# Edits to a nanobody directed at a Proteus Rap1a/Tai family immunity protein

Target, a Rap1a/Tai family immunity protein from Proteus (possibly a single domain): MKKIIFLILLTISPSAFSSAYTAGEIKRFAIASNKAYTKGELSNKELMEASIFQGYVAGIYDSGEGIYYCPPIDATLVTLNKGVIKYILNNRVPDSSSGMSLVVKSLMSAFPCGR

Starting nanobody, numbered sequentially along the chain: DVQLVESGGGLVQAGGSLRVSCAASGRTSRIYAMGWFRQAPGKEREFVAAISSSGGSTYYADSVKGRFTISRDSAKNTVYLQMNSLKPEDTAVYYCAASTYLGFFFARLRRAYDYWGQGTQVTVSS

In silico complex, binder last:
Amino acid sequence: MKKIIFLILLTISPSAFSSAYTAGEIKRFAIASNKAYTKGELSNKELMEASIFQGYVAGIYDSGEGIYYCPPIDATLVTLNKGVIKYILNNRVPDSSSGMSLVVKSLMSAFPCGR
Amino acid sequence: DVQLVESGGGLVQAGGSLRVSCAASGRTSRIYAMGWFRQAPGKEREFVAAISSSGGSTYYADSVKGRFTISRDSAKNTVYLQMNSLKPEDTAVYYCAASTYLGFFFARLRRAYDYWGQGTQVTVSS
């Protein structure tokens, strides 16, 4: 009984909580980043949000390139960013879900490996 | 969209100077950085210099620091690269590039640039 109780407590892993941002936060940052591409005039808050989005996407891209997503060899950072923005704006994603998972799914959808 | 046109390339003797220019036209309000890259025969395109759209920040490759100066004329949407103390190893096609990728920290990365000119040849004779 005590040994089974300890095993149950040890098997409840918080691995689903590893993301620094929620999908809702990433969606908000994506909107600011999209505004930078379409209008070019951002408030200070929007500049911060768009900058966070760009860095987050670049970091997640670098960690999984050639494993989970395979963009063209000449793809720019803008191409990567726009791919993620397009997925976010065209798909429903629960705001409480992982921001990292949202970006990974977006990159996998935009740049699939293995054709 | 954005179009970039380089000019001012040519032949110059070692130790000489040359200025290349890049005029940007089209939807230039979305540009956050402009830069110069160069490609020598048989080599990869390499970063030379970059300037922020505000003109307040610059980057230089170590190989050109103290010899090259990047500047801009915001009224004309034009970027200049003043190249002094030229060496034969500076011989390359010089490409102007523009970035709509927000921020300036990434302005040294080729992948941050989504608009490119056709290039202008700079040849430094010994």
């Amino acid at each position: 009984m005590k040994k089974i109780i300890f095993l149950i407590l040890l098997t409840i892993s918080p691995s689903a909580f590893s993301s620094a941002y929620t999908a809702g936060e990433i969606k908000r940052f994506a909107i600011a980043s999209n505004k930078a591409y379409t209008k070019g005039e951002l408030s200070n808050k929007e500049l911060m949000e768009a900058s966070i989005f760009q860095g987050y996407v670049a970091g997640i891209y670098d960690s999984g390139e050639g494993i989970y997503y395979c963009p063209p060899i000449d793809a720019t950072l803008v191409t990567l960013n726009k791919g993620v923005i397009k997925y976010i704006l065209n798909n429903r994603v629960p705001d409480s879900s992982s921001g990292m998972s949202l970006v990974v799914k977006s990159l996998m959808s935009a740049f699939p490996c293995g054709r | 969209d954005v179009q970039l046109v380089e000019s001012g390339g040519g032949l110059v003797q070692a130790g000489g100077s040359l200025r290349v220019s890049c005029a940007a036209s089209g939807r230039t309000s979305r540009i956050y950085a402009m830069g110069w890259f160069r490609q020598a025969p048989g080599k990869e395109r390499e970063f030379v210099a970059a300037i922020s759209s505000s003109g307040g920040s610059t980057y230089y490759a170590d190989s050109v620091k103290g010899r090259f100066t990047i500047s801009r004329d915001s009224a004309k949407n034009t970027v200049y690269l003043q190249m002094n103390s030229l060496k034969p190893e500076d011989t390359a096609v010089y490409y102007c590039a523009a970035s709509t990728y927000l921020g300036f920290f990434f302005a040294r990365l080729r992948r941050a640039y989504d608009y490119w000119g056709q290039g202008t040849q700079v040849t430094v004779s010994s």

All structures and binding outcomes described here come from computation, and none has been measured.

## Trial 1: R111Y/A112T

R111Y/A112T alters CDR3 of the starting design, the initial baseline. Binder Arg111 packs against target Leu77 and shares a backbone-to-backbone hydrogen bond with it, while binder Ala112 only grazes that leucine. The predicted effect on binding is strongly unfavorable, and the baseline stands. No reliable binding pose emerges. The larger tyrosine or the β-branched threonine may disturb the backbone pairing, but their effects cannot be separated.

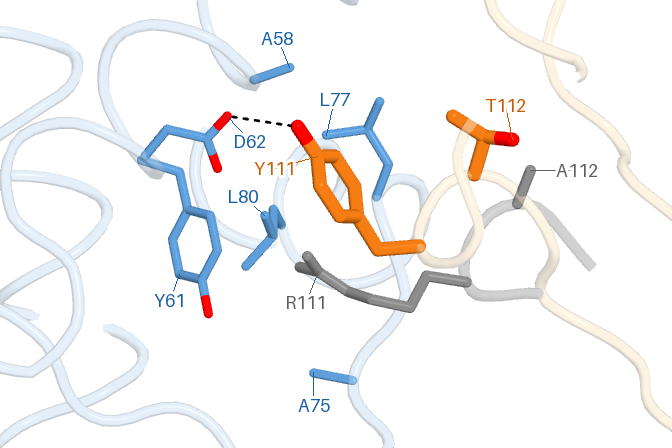
R111Y/A112T near target Tyr61, Ala75 and Leu77, with old side chains in gray, new ones in orange and target residues in blue. The close-ups each come from a single predicted structure, whose polar contacts are dashed; the text counts only contacts that most of the models share.

## Trial 2: R30L/L102I

R30L/L102I spans two loops. In CDR1, Arg30 hydrogen-bonds to the backbone of target Tyr37; in CDR3, Leu102 packs against target Leu47 and Ala50 and bonds through its backbone to target Gln54. In the calculations, the pair appears to boost binding, and it enters the baseline. Ile102 preserves the old contacts, Leu30 lightly touches target Ala36, Tyr37 and Gly40, and binder Arg27 gains a hydrogen bond to the backbone of target Thr38. CDR1 may settle better, although neither edit can be credited alone.

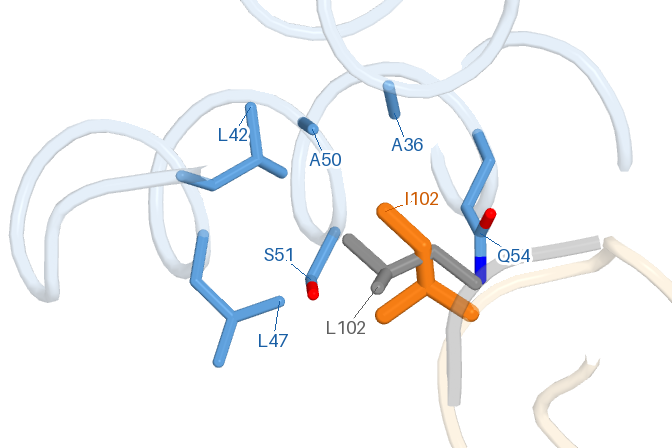
L102I beside target Leu47, Ala50 and Gln54.

## Trial 3: Y101W

Y101W enlarges CDR3 residue Tyr101, which hydrogen-bonds to the backbone of target Gln54 and packs against target Gln54, Leu77 and Val78, all in helices. The model indicates a weaker interface, so tyrosine stays. Trp101 packs against Gln54, Leu77 and target Ala58, and binder Thr100 meets target Tyr37, but the hydrogen bond and the Val78 contact disappear. Added aromatic surface apparently cannot replace them.

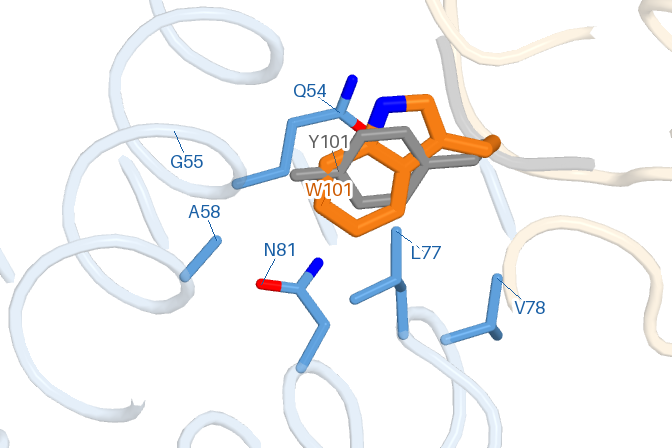
Y101W among target Gln54, Ala58, Leu77 and Val78.

## Trial 4: Y101S/A112D

Y101S/A112D shortens binder Tyr101, with its bond and packing at target Gln54, Leu77 and Val78, and charges binder Ala112, which skims Leu77. Predicted binding worsens sharply, and neither edit is kept. The model finds no dependable placement for the nanobody. Serine probably leaves the ring's space empty, and aspartate may be costly beside a leucine; either could be responsible.

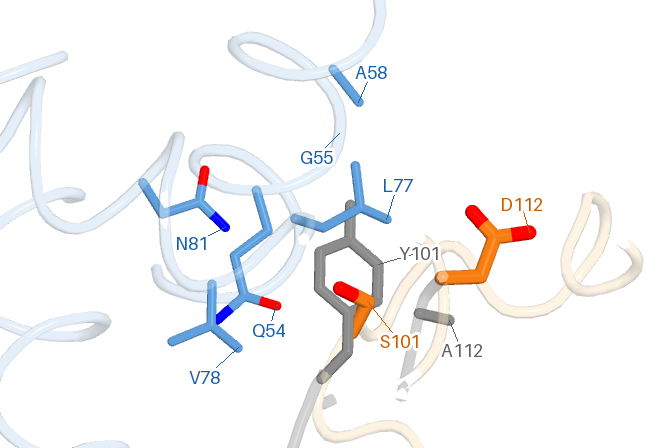
Y101S/A112D, with target Gln54, Leu77, Val78 and Asn81 drawn.

## Trial 5: Y101N/F106Y

Y101N/F106Y replaces binder Tyr101, lodged against target Gln54, Leu77 and Val78, and adds a hydroxyl to CDR3 residue Phe106, which also packs on Leu77. The computed effect is strongly unfavorable, leaving the baseline unchanged. Tyr106 retains its contact, whereas Asn101 only brushes its surroundings. Binder Ile102 loses target Ala50, though binder Asp114 gains a hydrogen bond to target Thr76. Poor filling by asparagine is a plausible cause, but it is not isolated here.

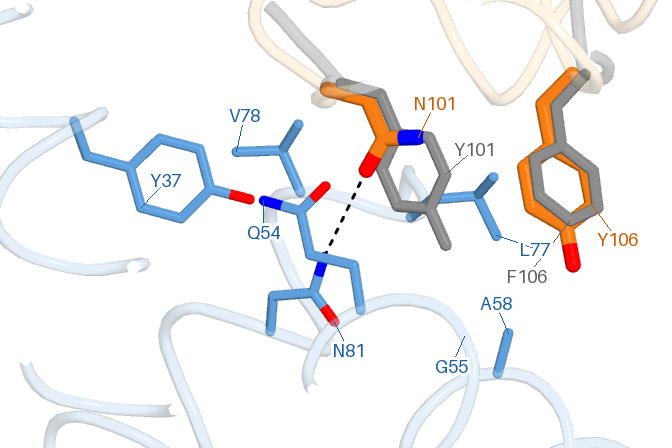
Y101N/F106Y, with target Tyr37, Gln54, Leu77 and Val78 drawn.

## Trial 6: Y101F

Y101F removes only the hydroxyl of binder Tyr101, the group that bonds to the backbone of target Gln54. In the model, this appears to compromise binding, and tyrosine is retained. Phe101 still packs against target Gln54, Leu77 and Val78, and binder Ile102 adds packing on Gln54. Because the ring's contacts survive, the comparison suggests that the hydrogen bond has value of its own.

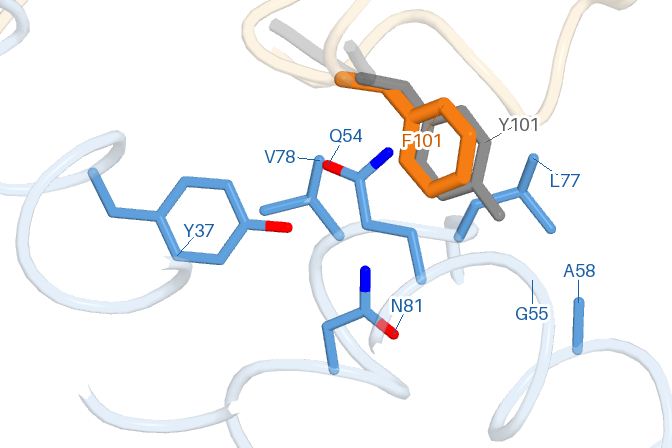
Y101F against target Gln54, Leu77 and Val78.

## Trial 7: Y101Q

Y101Q puts a flexible amide where binder Tyr101 bonds to target Gln54 and packs on Leu77 and Val78. The modelled interface weakens, and the edit is dropped. Gln101 hydrogen-bonds to target Gln54 and Asn81 and packs on Gln54 and Leu77, but misses Val78. Binder Ile102 trades target Ala50 for Gln54, and binder Asp114 bonds to target Thr76. Polar bonding without the ring seems insufficient, just as the ring without its hydroxyl does.

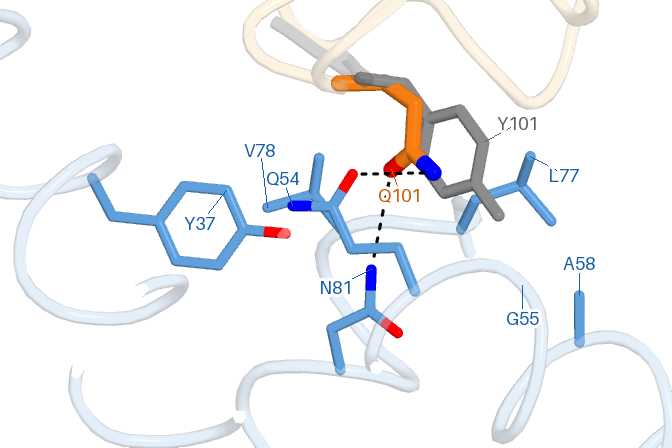
Y101Q near target Gln54, Leu77 and Asn81.

## Trial 8: S29N

S29N changes Ser29, a CDR1 residue with no stable contact to the target. Predicted binding improves, and the edit joins the baseline. Asn29 hydrogen-bonds to the backbone of target Lys39, where a helix gives way to a loop. Backbone groups at helix ends often lack partners, and the longer amide probably reaches one that serine cannot.

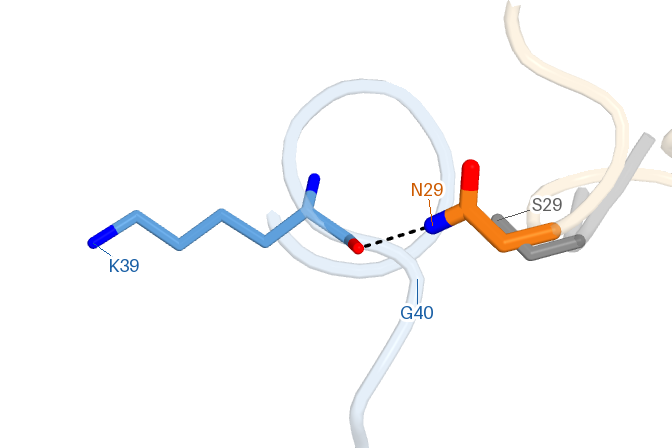
S29N beside target Lys39 and Gly40.

## Trial 9: L30I/Y101I

L30I/Y101I introduces isoleucine at binder Leu30, now packed on target Tyr37, and at binder Tyr101, which engages target Gln54, Leu77 and Val78. The expected effect on binding is strongly unfavorable, so both are discarded. Ile30 only skirts the target from Ala36 to Gly40. Ile101 keeps the packing partners and adds Tyr37, but forms no hydrogen bond. Binder Tyr32 and Ile102 gain contacts with target Ala36, apparently too little to offset the looser CDR1 fit, the missing bond or both.

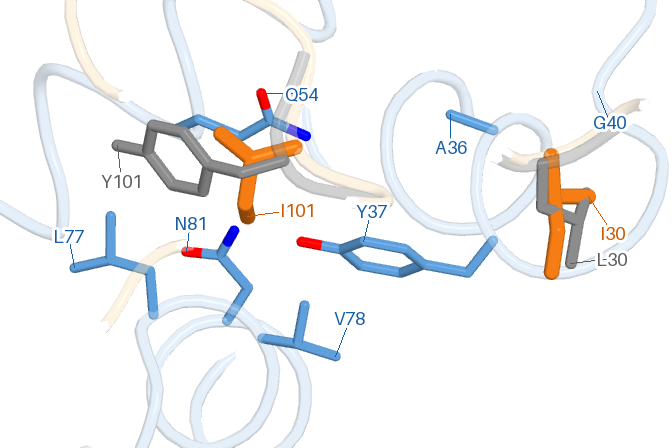
L30I/Y101I, with target Ala36, Tyr37, Gln54, Leu77 and Val78 drawn.

## Trial 10: Y32S

Y32S trims CDR1 residue Tyr32, which has only glancing contact with target Leu47. The calculations suggest that this compromises binding, and the baseline stands. Ser32 has no lasting target contact. In CDR3, Ile102 exchanges target Ala50 for Ala36, and Phe106 loses its packing on target Leu77. The tyrosine may therefore help to position the neighboring loop.

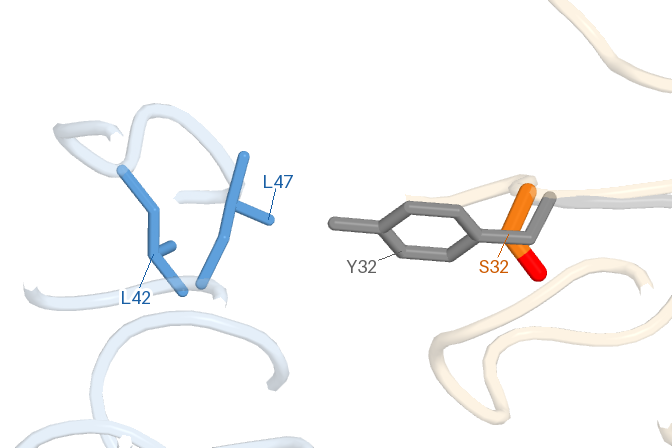
Y32S near target Leu42 and Leu47.

## Trial 11: Y113G

Y113G removes the side chain of CDR3 residue Tyr113, which makes only marginal contact with target Thr76. The model predicts a much weaker interface, and tyrosine stays. No credible pose is obtained, which so faint a contact does not explain. Losing the ring and adding glycine's flexibility may unsettle the CDR3 conformation.

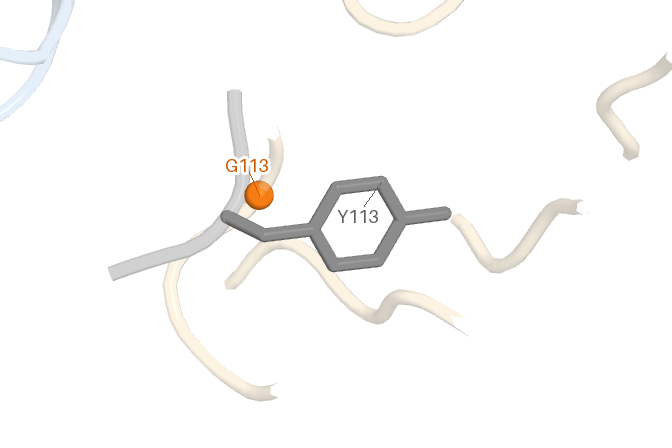
Y113G, with no target residue close enough to be drawn.

## Trial 12: T100Q

T100Q lengthens CDR3 residue Thr100, which lies just within reach of target Tyr37 and Val78. Computed binding improves, and the edit is carried forward. Gln100 packs against both residues and hydrogen-bonds to target Lys82. Its methylenes plausibly cover the nonpolar surface while its amide meets the lysine. Binder Leu30 also gains packing on target Thr38, and binder Tyr32 packs on target Ala36 and bonds to its backbone, although binder Ile102 loses target Ala50.

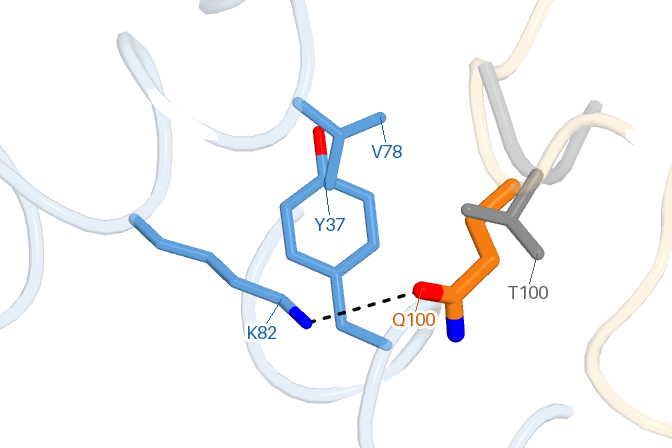
T100Q among target Tyr37, Val78 and Lys82.

## Trial 13: Y101W/G103R

Y101W/G103R enlarges binder Tyr101, still set against target Gln54, Leu77 and Val78, and CDR3 residue Gly103, which has no persistent target contact. The predicted effect is strongly unfavorable, and neither is adopted. Trp101 extends its packing to target Ala58 and Asn81 but lacks the hydrogen bond, while Arg103 packs on target Ser51. Binder Ile102 shifts from target Ala36 to Ala50, and binder Phe106 loses Leu77. The combined bulk may displace the loop.

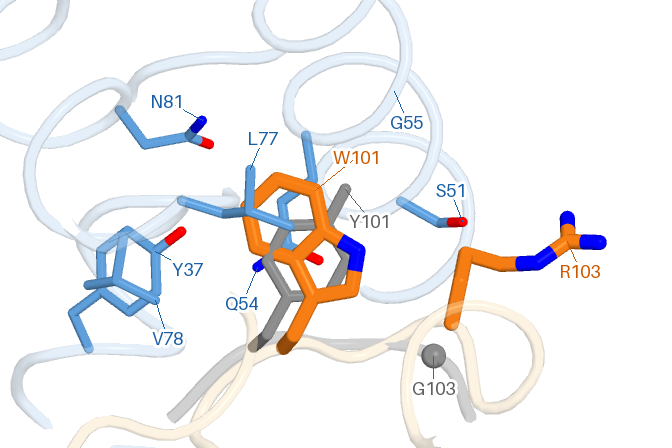
Y101W/G103R near target Ser51, Gln54, Leu77 and Val78.

## Trial 14: G103R

G103R alone gives a long, charged side chain to binder Gly103, which has no regular partner on the target. In the model, it appears to compromise binding, so glycine remains. Arg103 hydrogen-bonds to target Ser51, packs on Ser51, Gln54 and Gly55, and bonds through its backbone to Gln54. These gains do not explain the outcome; the loop may need glycine's backbone freedom, or burying the charge may be costly.

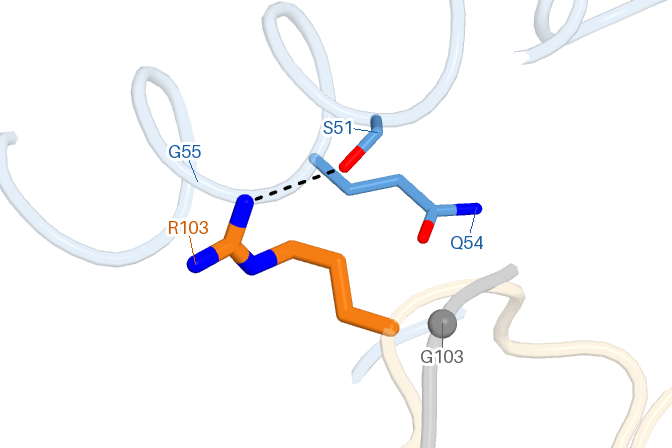
G103R against target Ser51, Gln54 and Gly55.

## Trial 15: F106K/D114N

F106K/D114N makes CDR3 more positive. Binder Phe106 packs on target Leu77, and binder Asp114 hydrogen-bonds to target loop residue Thr76 and packs on Thr76 and Val78. The modelled interface weakens, and the baseline is kept. Lys106 and Asn114 preserve the packing, but the Thr76 bond vanishes and binder Tyr101 loses Val78. The neutral amide may be a poorer acceptor than the carboxylate, although the lysine could also contribute.

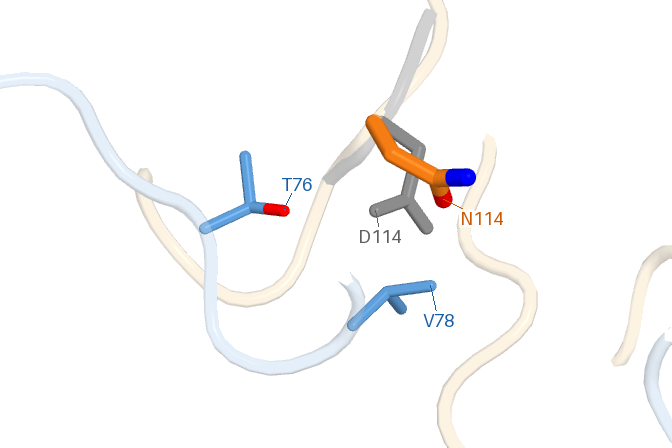
D114N beside target Thr76 and Val78.

## Trial 16: F106P

F106P substitutes proline for binder Phe106, which rests on target Leu77. Predicted binding holds at about the same level, and the baseline keeps phenylalanine. Pro106 only just reaches Leu77, but binder Leu109 now packs there. This compensation suggests that covering the target leucine matters more than which residue covers it.

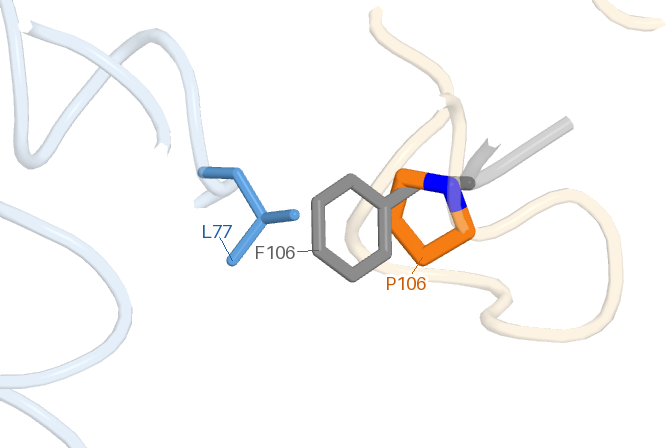
F106P near target Leu77.

## Trial 17: L30R

L30R restores the original arginine in place of binder Leu30, now packed against target Tyr37, Thr38 and Lys39. The computed effect is unfavorable, so leucine stays. Arg30 packs on Tyr37 and Thr38 and bonds to the Thr38 backbone, while binder Arg27 loses its bond to that backbone. The arginines may compete for one site, and the Lys39 packing is also gone. This supports a contribution from R30L in trial 2, though the background differs.

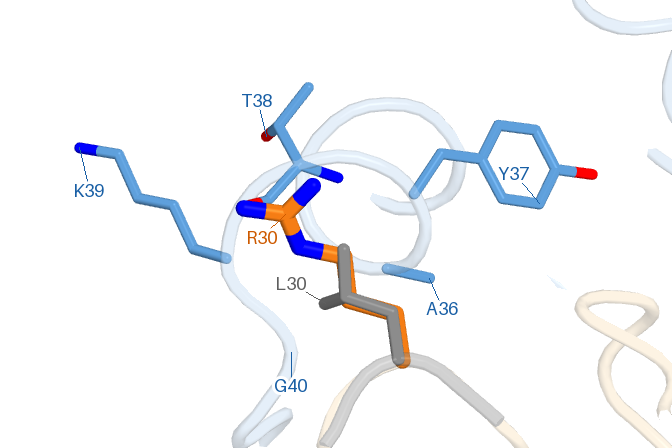
L30R beside target Tyr37, Thr38 and Lys39.

## The best design

The best design is the baseline established in trial 12, carrying S29N/R30L/T100Q/L102I. It is predicted to bind far better than the starting nanobody, and its interface is modelled with confidence.

Final sequence: DVQLVESGGGLVQAGGSLRVSCAASGRTNLIYAMGWFRQAPGKEREFVAAISSSGGSTYYADSVKGRFTISRDSAKNTVYLQMNSLKPEDTAVYYCAASQYIGFFFARLRRAYDYWGQGTQVTVSS

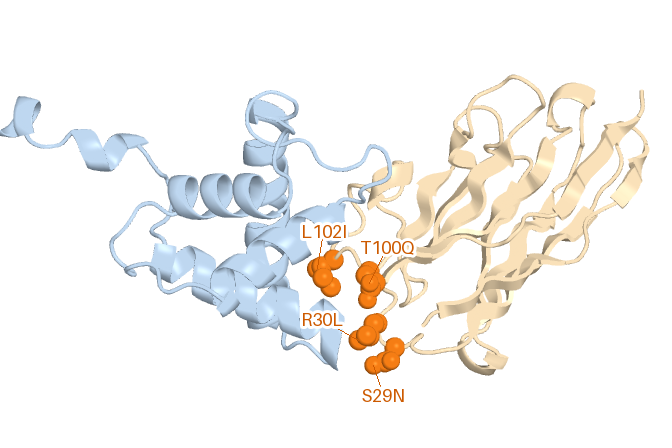
The final complex, with the target in pale blue, the binder in pale orange and side chains that differ from the start as orange spheres.

## What the target asks of a binder

The predictions favor a CDR3 centered on Tyr101, whose ring packs against target Gln54, Leu77 and Val78 while its hydroxyl bonds to the Gln54 backbone. Beside it, they favor glutamine at binder position 100, long enough to cover target Tyr37 and Val78 and reach Lys82. Binder Ile102 supplies aliphatic packing on target Ala36, Leu47 and Gln54, although its advantage over leucine is not isolated. Binder Arg111 and Asp114 hold the target's Thr76 to Val78 segment through backbone pairing, packing and a carboxylate hydrogen bond. Binder position 106 helps cover Leu77 but tolerates proline.

In CDR1, the predictions favor leucine at position 30 against the target helix ending at Lys39, with binder Arg27 and Tyr32 bonding to the backbones of target Thr38 and Ala36. Asparagine is preferred to serine at binder position 29, although its bond to Lys39 is not among the steady contacts of the final complex.

The same predictions argue against replacing Tyr101, placing arginine at binder positions 30 or 103, and stripping the rings from binder Tyr32 or Tyr113, which may support the loops. Additional contacts alone are a poor guide: the favored designs extend the interface while preserving the bonds and packing around Tyr101.